Substitutions in a nanobody against a Photorhabdus protein

A methionine in a loop, its backbone available for hydrogen bonding beside a largely hydrophobic helix face, marked the site on the target, a protein from Photorhabdus luminescens subsp. laumondii TTO1 (genome segment 8/17). All structures and binding outcomes here were computed, not measured.

Target sequence: MPTQSDIFTAIKNRILMMKDIEEEEITPESYFISLKFDSLDYVEIQVFVLETYGIMLKAELFSDHSISTLDELTNYVKSKL

Starting nanobody, numbered sequentially rather than by an antibody scheme: QVQLVESGGGLVQAGGSLRLSCAASGFTFSDALMAWFRRAPGKEREFVAAIEVSDGTTYYADSVKGRFTISRDHAKNTVSLQMNSLRPEDTAVYYCAALEEDPDDPSGVKGKSYWGQGTRVTVSA

In silico complex, binder last:
């Protein structure tokens, strides 16, 4: 069972591969909007989380602001395992 | 058994067009997110385009926006990628993927992903 820290680290590393940003710019409190996520980035995260954890991240979770930050995403994934 | 079968790849000159198709079976097509990815030699897999089959919402990588169009056909359970104004940097193996809610999980929280074998697109200068 991955820990919350394991999940956060995996998502952070995926984002670093997706975006041209520095590791120190990513914190648990980082907003996806502030990281300049576009619709492509959300789909890539959806695919990554599905392949890694078997969790389907529905688009409305992001669009209705249920998940706006990395720690909210991490907590959501952890809570569904 | 889930199957995703890509077709339509080939050799084309820069500025030309190709239409890729992905025939899908063995899962609930109407609820899926269907996507195209590509892998160029020596590079990591790259997202190209996706469509939510249920409502037709589309997503495109910036590198292909305005040139590629993803579409769906409910009657044929197919997704197509119309590729116009092709460039040599579009050369890659193109893969069809499907993401669906796990049919054994009524909450919709769990999901599954499926991948096709790929179809090669070569764009010559």
């Amino acid at each position: 069972m991955p820990t919350q820290s394991d999940i956060f680290t995996a998502i952070k590393n995926r984002i670093l591969m997706m975006k041209d940003i520095e590791e120190e710019e990513i914190t648990p409190e980082s907003y996806f909007i502030s990281l300049k996520f576009d619709s492509l980035d959300y789909v890539e995260i959806q695919v990554f989380v599905l392949e890694t954890y078997g969790i389907m991240l529905k688009a409305e979770l992001f669009s209705d602001h249920s998940i706006s930050t990395l720690d909210e995403l991490t907590n959501y994934v952890k809570s569904k395992l | 058994q889930v199957q995703l079968v890509e077709s339509g790849g080939g050799l084309v000159q820069a500025g030309g067009s190709l239409r890729l198709s992905c025939a899908a079976s063995g899962f609930t097509f109407s609820d899926a997110l269907m996507a195209w990815f590509r892998r160029a030699p020596g590079k990591e897999r790259e997202f190209v385009a996706a469509i939510e089959v249920s409502d037709g919402t589309t997503y495109y990588a910036d590198s292909v926006k305005g040139r590629f169009t993803i579409s769906r056909d409910h009657a044929k359970n197919t997704v197509s990628l119309q590729m116009n104004s092709l460039r040599p940097e579009d050369t890659a193996v193109y893969y069809c993927a499907a993401l669906e809610e796990d049919p054994d999980d009524p909450s919709g929280v769990k999901g599954k992903s499926y991948w096709g074998q790929g179809t090669r697109v070569t764009v010559s200068a």

The nanobody's framework and CDR2 lay against the helix, while CDR3 reached from the helix to the loop. Each mutant was made from and compared with the parent sequence, the best design up to that point.

After V109Y, K110Y and S113L in CDR3, the nanobody was predicted to bind more tightly. Position 109 kept its backbone hydrogen bond with target Met56. Tyr110 retained the lysine's contact with target Ile55 and its bond to the Lys80 backbone, and also packed against Lys80. Leu113 extended the serine's contact from target Leu50 to Glu51. Broader packing plausibly helped, though no single substitution could be credited. All three entered the parent sequence.

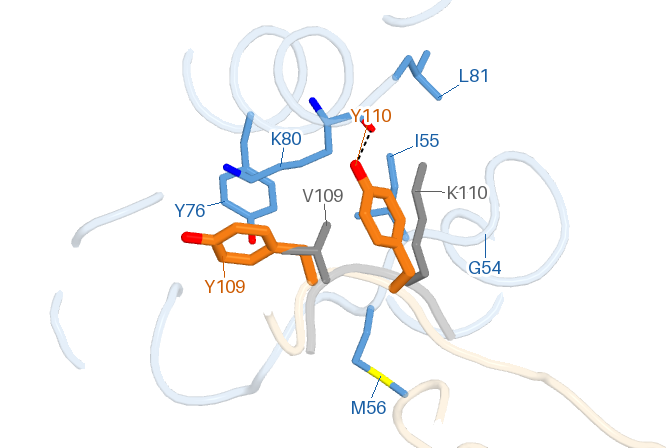
V109Y and K110Y near target Ile55, Met56 and Lys80, with old side chains gray, new ones orange and target residues blue. In every panel, a dashed line is a polar contact in that particular model; the text counts only contacts that most of the models share.

For the Y59L and L113I mutant, predicted binding deteriorated sharply. Tyr59 in CDR2 had rested on target Ser39 and Val43, and the binder's Leu113 on target Leu50 and Glu51. The mutant could not be placed reliably, so its contacts offered no explanation.

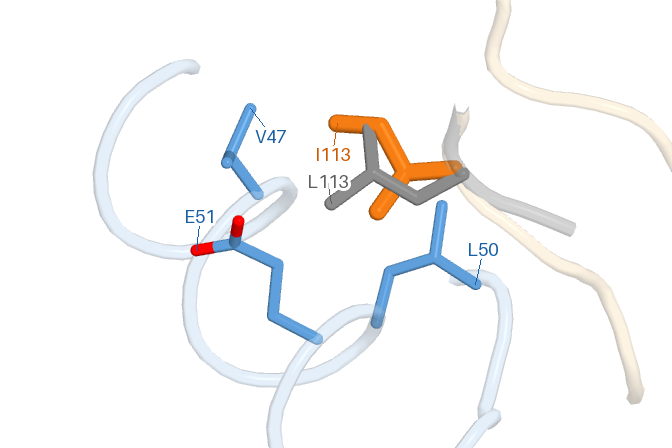
L113I near target Val47, Leu50 and Glu51.

With Y110V, the modelled hold on the target loosened greatly. Valine lost the contacts with target Ile55 and Lys80 and only grazed Gly54 and Met56. Although the binder's Glu101 gained contact with target Met56, a short, branched side chain seemed unable to cover the tyrosine's patch.

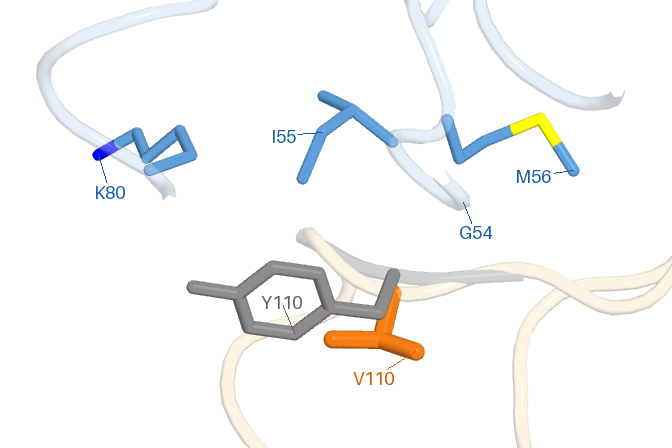
Y110V near target Gly54, Ile55, Met56 and Lys80.

The Y59F, E100D and E101R mutant was dropped as a weaker predicted binder. Phe59 kept the tyrosine's contacts, and position 100 in CDR3 still only brushed target Met56. Arg101, however, lost the glutamate's salt bridge to target Lys58, making charge reversal the likeliest cause, though it was not tested alone.

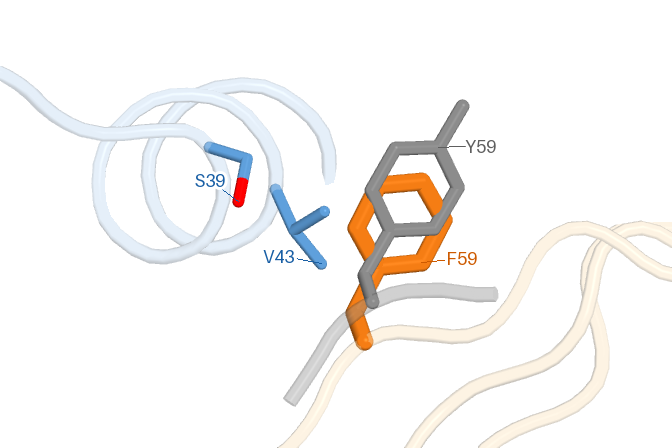
Y59F near target Ser39 and Val43.

L33H in CDR1 was computed to give a much worse binder. The leucine had made only glancing contact with target Gln46, yet histidine left no dependable binding pose. So slight a contact did not explain so large a loss.

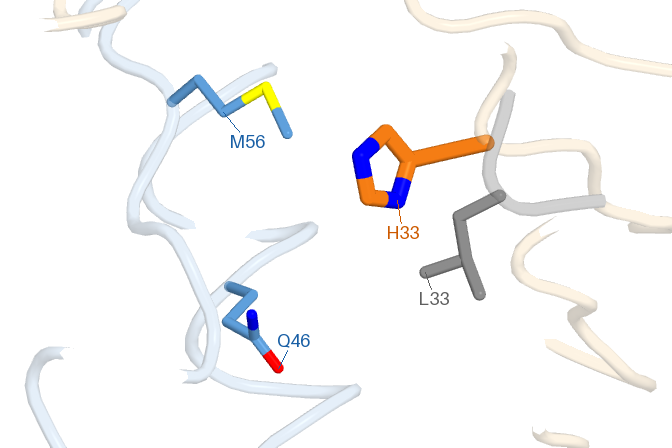
L33H near target Gln46 and Met56.

After L99I, Y109L and G111A in CDR3, the nanobody was expected to bind far more loosely. Leu99 had packed against target Gln46, Val47 and Leu50, while the backbones of Tyr109 and Gly111 had bonded to target Met56 and Gly54. The mutant's position was uncertain. Glycine permits backbone shapes that other residues resist, so alanine may have disturbed this pairing, but the other substitutions could also have contributed.

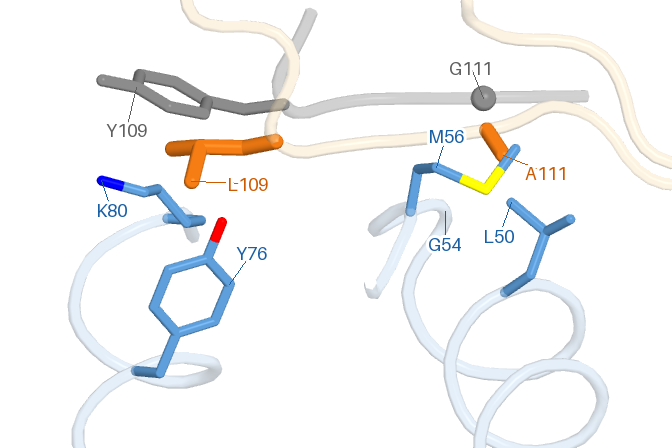
Y109L and G111A, laid onto the parent's pose, near target Gly54, Met56 and Lys80.

For the E101D, Y110F and L113Y mutant, computed binding fell steeply. Asp101 preserved the salt bridge to target Lys58, and Tyr113 still lay against target Leu50 and Glu51. Phe110 kept its packing but, lacking a hydroxyl, lost the hydrogen bond to the target's Lys80 backbone. That loss or the added bulk at 113 may have mattered.

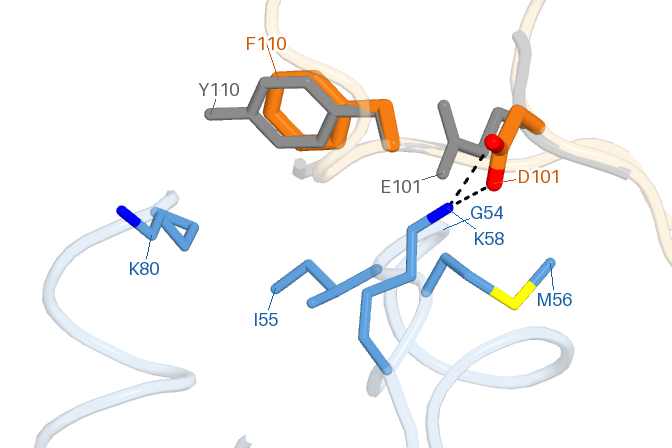
Y110F and E101D near target Ile55, Lys58 and Lys80.

With L99I alone, the predicted grip weakened. Isoleucine stayed on target Val47 and Leu50 but exchanged Gln46 for Met56. Because the two side chains are similar in size and hydrophobicity, the position of the branch probably decided the fit.

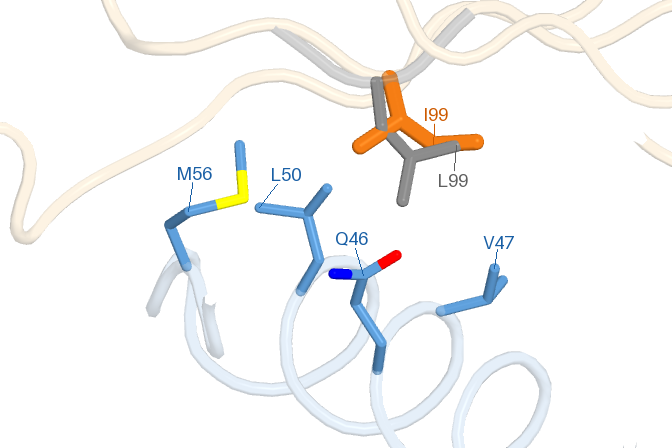
L99I near target Gln46, Val47, Leu50 and Met56.

The Y110R mutant brought no clear gain or loss in predicted binding. Arginine gave up the contacts with target Lys80, but still packed against Ile55 and bonded to the Tyr53 backbone. A long side chain with a hydrogen-bonding tip could apparently stand in for tyrosine. The parent sequence kept Tyr110.

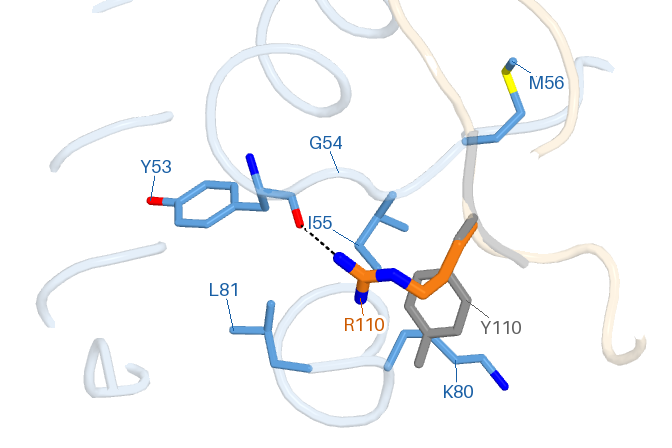
Y110R near target Tyr53, Ile55 and Lys80.

G108D, Y110I and G111F together made a much poorer binder in the model, with no trustworthy pose. Gly108 in CDR3 had only skimmed target Met56 and Lys58. Isoleucine at 110 may have shared valine's shortcomings, and replacing the glycines may have distorted the stretch that paired with target Gly54.

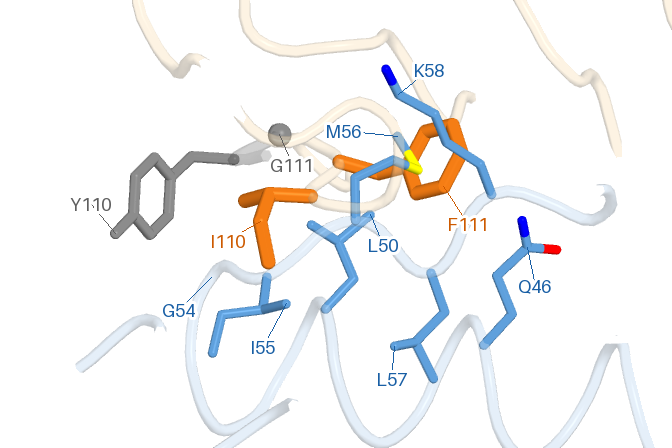
Y110I and G111F, laid onto the parent's pose, near target Leu50, Gly54, Ile55 and Met56.

After L33P, Y59V and L99T, the nanobody was predicted to bind much more weakly, and its placement was unresolved. Threonine put a smaller, polar group where leucine had met target Val47 and Leu50, and proline could have reshaped CDR1. Neither effect could be separated from the change in CDR2.

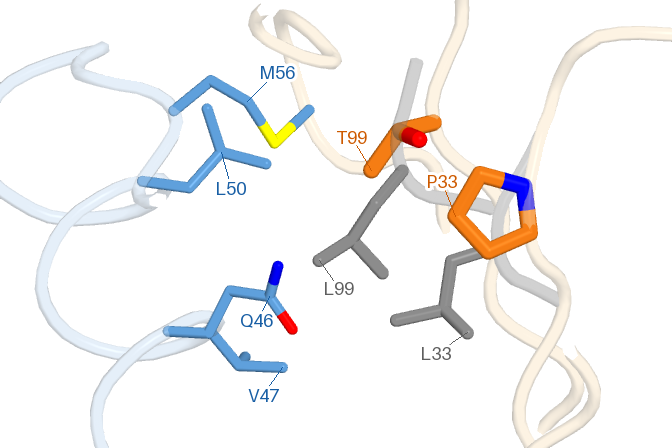
L99T and L33P, laid onto the parent's pose, near target Gln46, Val47 and Leu50.

For the Y110Q and G111Y mutant, modelled binding deteriorated severely, and no reliable complex emerged. Glutamine removed the ring that had covered target Ile55 and Lys80, while tyrosine added bulk where the binder's backbone had met target Gly54. Crowding there was plausible but unproven.

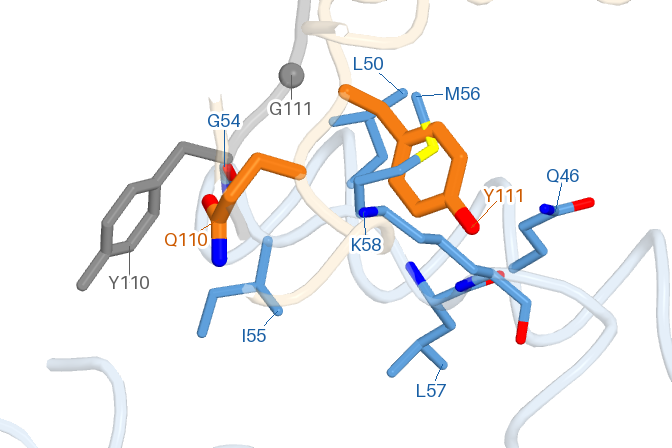
G111Y and Y110Q, laid onto the parent's pose, near target Leu50, Gly54 and Ile55.

With E100V and Y109V, the computed hold tightened. Val109, the starting residue, made the same backbone bond to target Met56 and contact with Lys80 as tyrosine had, suggesting that the ring was dispensable. Val100, like the glutamate, scarcely touched target Met56, but its neighbor Glu101 now packed against that methionine. CDR3 may have settled closer through either substitution, and both were carried forward.

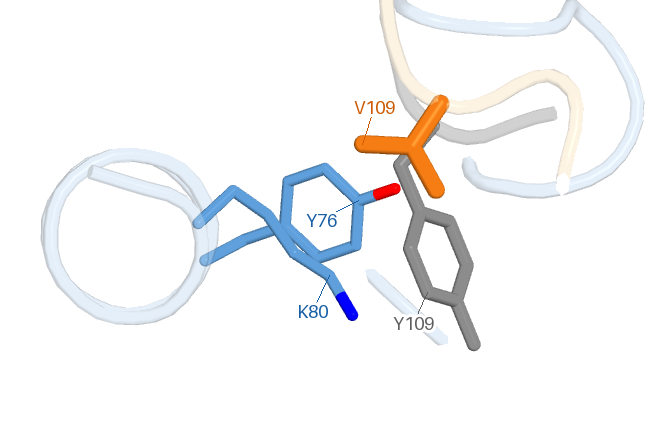
Y109V near target Tyr76 and Lys80.

The Y59V mutant was predicted to bind better and became the parent sequence. Valine kept the contacts with target Ser39 and Val43 and added Leu40, so a compact hydrophobic group appeared to suit this end of the helix. The same substitution had accompanied L33P and L99T, showing that a poor combination can contain a change that is useful in another setting.

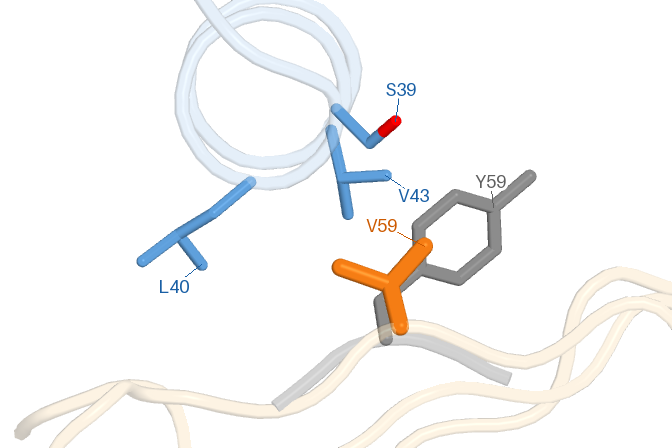
Y59V near target Ser39, Leu40 and Val43.

V59Y with L113Y yielded a far worse predicted binder. Tyr59 lost the contact with target Leu40, and the binder's Glu101 no longer packed against target Met56. Tyr113 kept the leucine's contacts and added a hydrogen bond to target Glu51, which did not compensate. The loss exceeded the earlier gain at 59, suggesting that the ring at 113 carried its own cost.

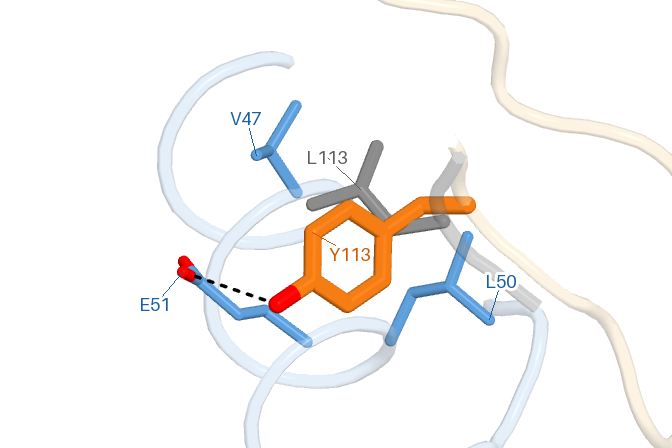
L113Y near target Val47, Leu50 and Glu51.

After G108D, Y110A and L113H, binding was expected to be far looser, and no pose could be assigned with confidence. Ala110 was probably too short to reach target Ile55 and Lys80, and His113 brought polarity to the contact with target Leu50. Their effects could not be told apart from that of Asp108.

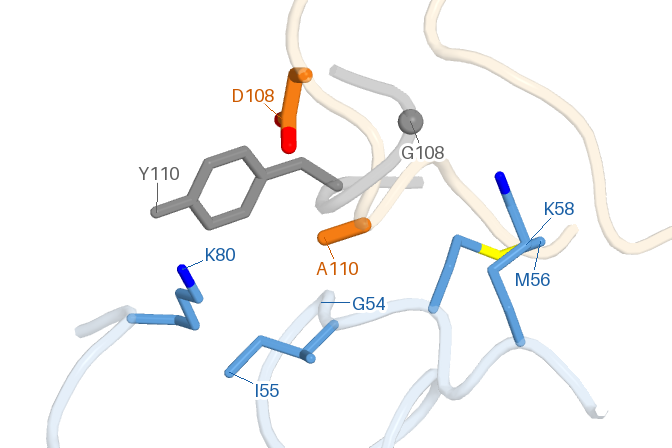
Y110A and G108D, laid onto the parent's pose, near target Ile55, Met56, Lys58 and Lys80.

The best design differed from the start by Y59V, E100V, K110Y and S113L. It was predicted to bind far better than the start, with moderate confidence in the modelled interface.

Final sequence: QVQLVESGGGLVQAGGSLRLSCAASGFTFSDALMAWFRRAPGKEREFVAAIEVSDGTTVYADSVKGRFTISRDHAKNTVSLQMNSLRPEDTAVYYCAALVEDPDDPSGVYGKLYWGQGTRVTVSA

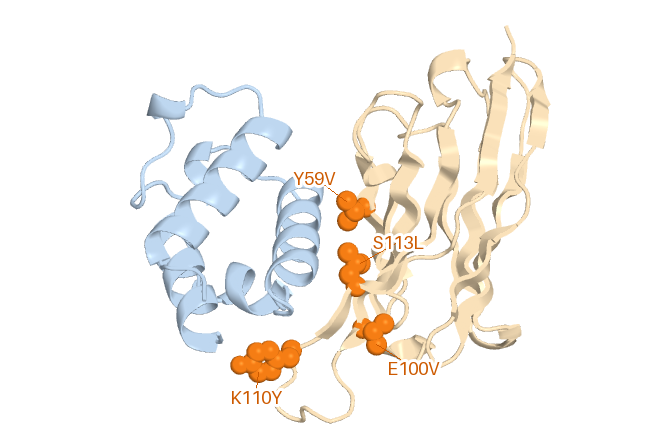
The final complex, with the target pale blue, the binder pale orange and side chains that differ from the start as orange spheres.

Along the target helix, the predictions favored hydrophobic binder residues of particular shapes: a compact valine at 59 against target Ser39, Leu40 and Val43, leucine at 99 against Val47 and Leu50, and leucine at 113 against Leu50 and Glu51. The framework, never varied, supported them with packing from Phe37 and Phe47 and a salt bridge from Arg45 to target Glu51.

At the target loop, they favored backbone bonds from the binder's Val109 and Gly111 to target Met56 and Gly54, glutamate at 101 facing target Lys58, and tyrosine or arginine at 110 to cover target Ile55 and bond to nearby backbone. They disfavored valine at 110, isoleucine at 99 and histidine at 33, each tested alone. On the weaker evidence of combined substitutions, they also argued against a positive charge at 101, a ring at 113 and replacement of the glycines at 108 and 111.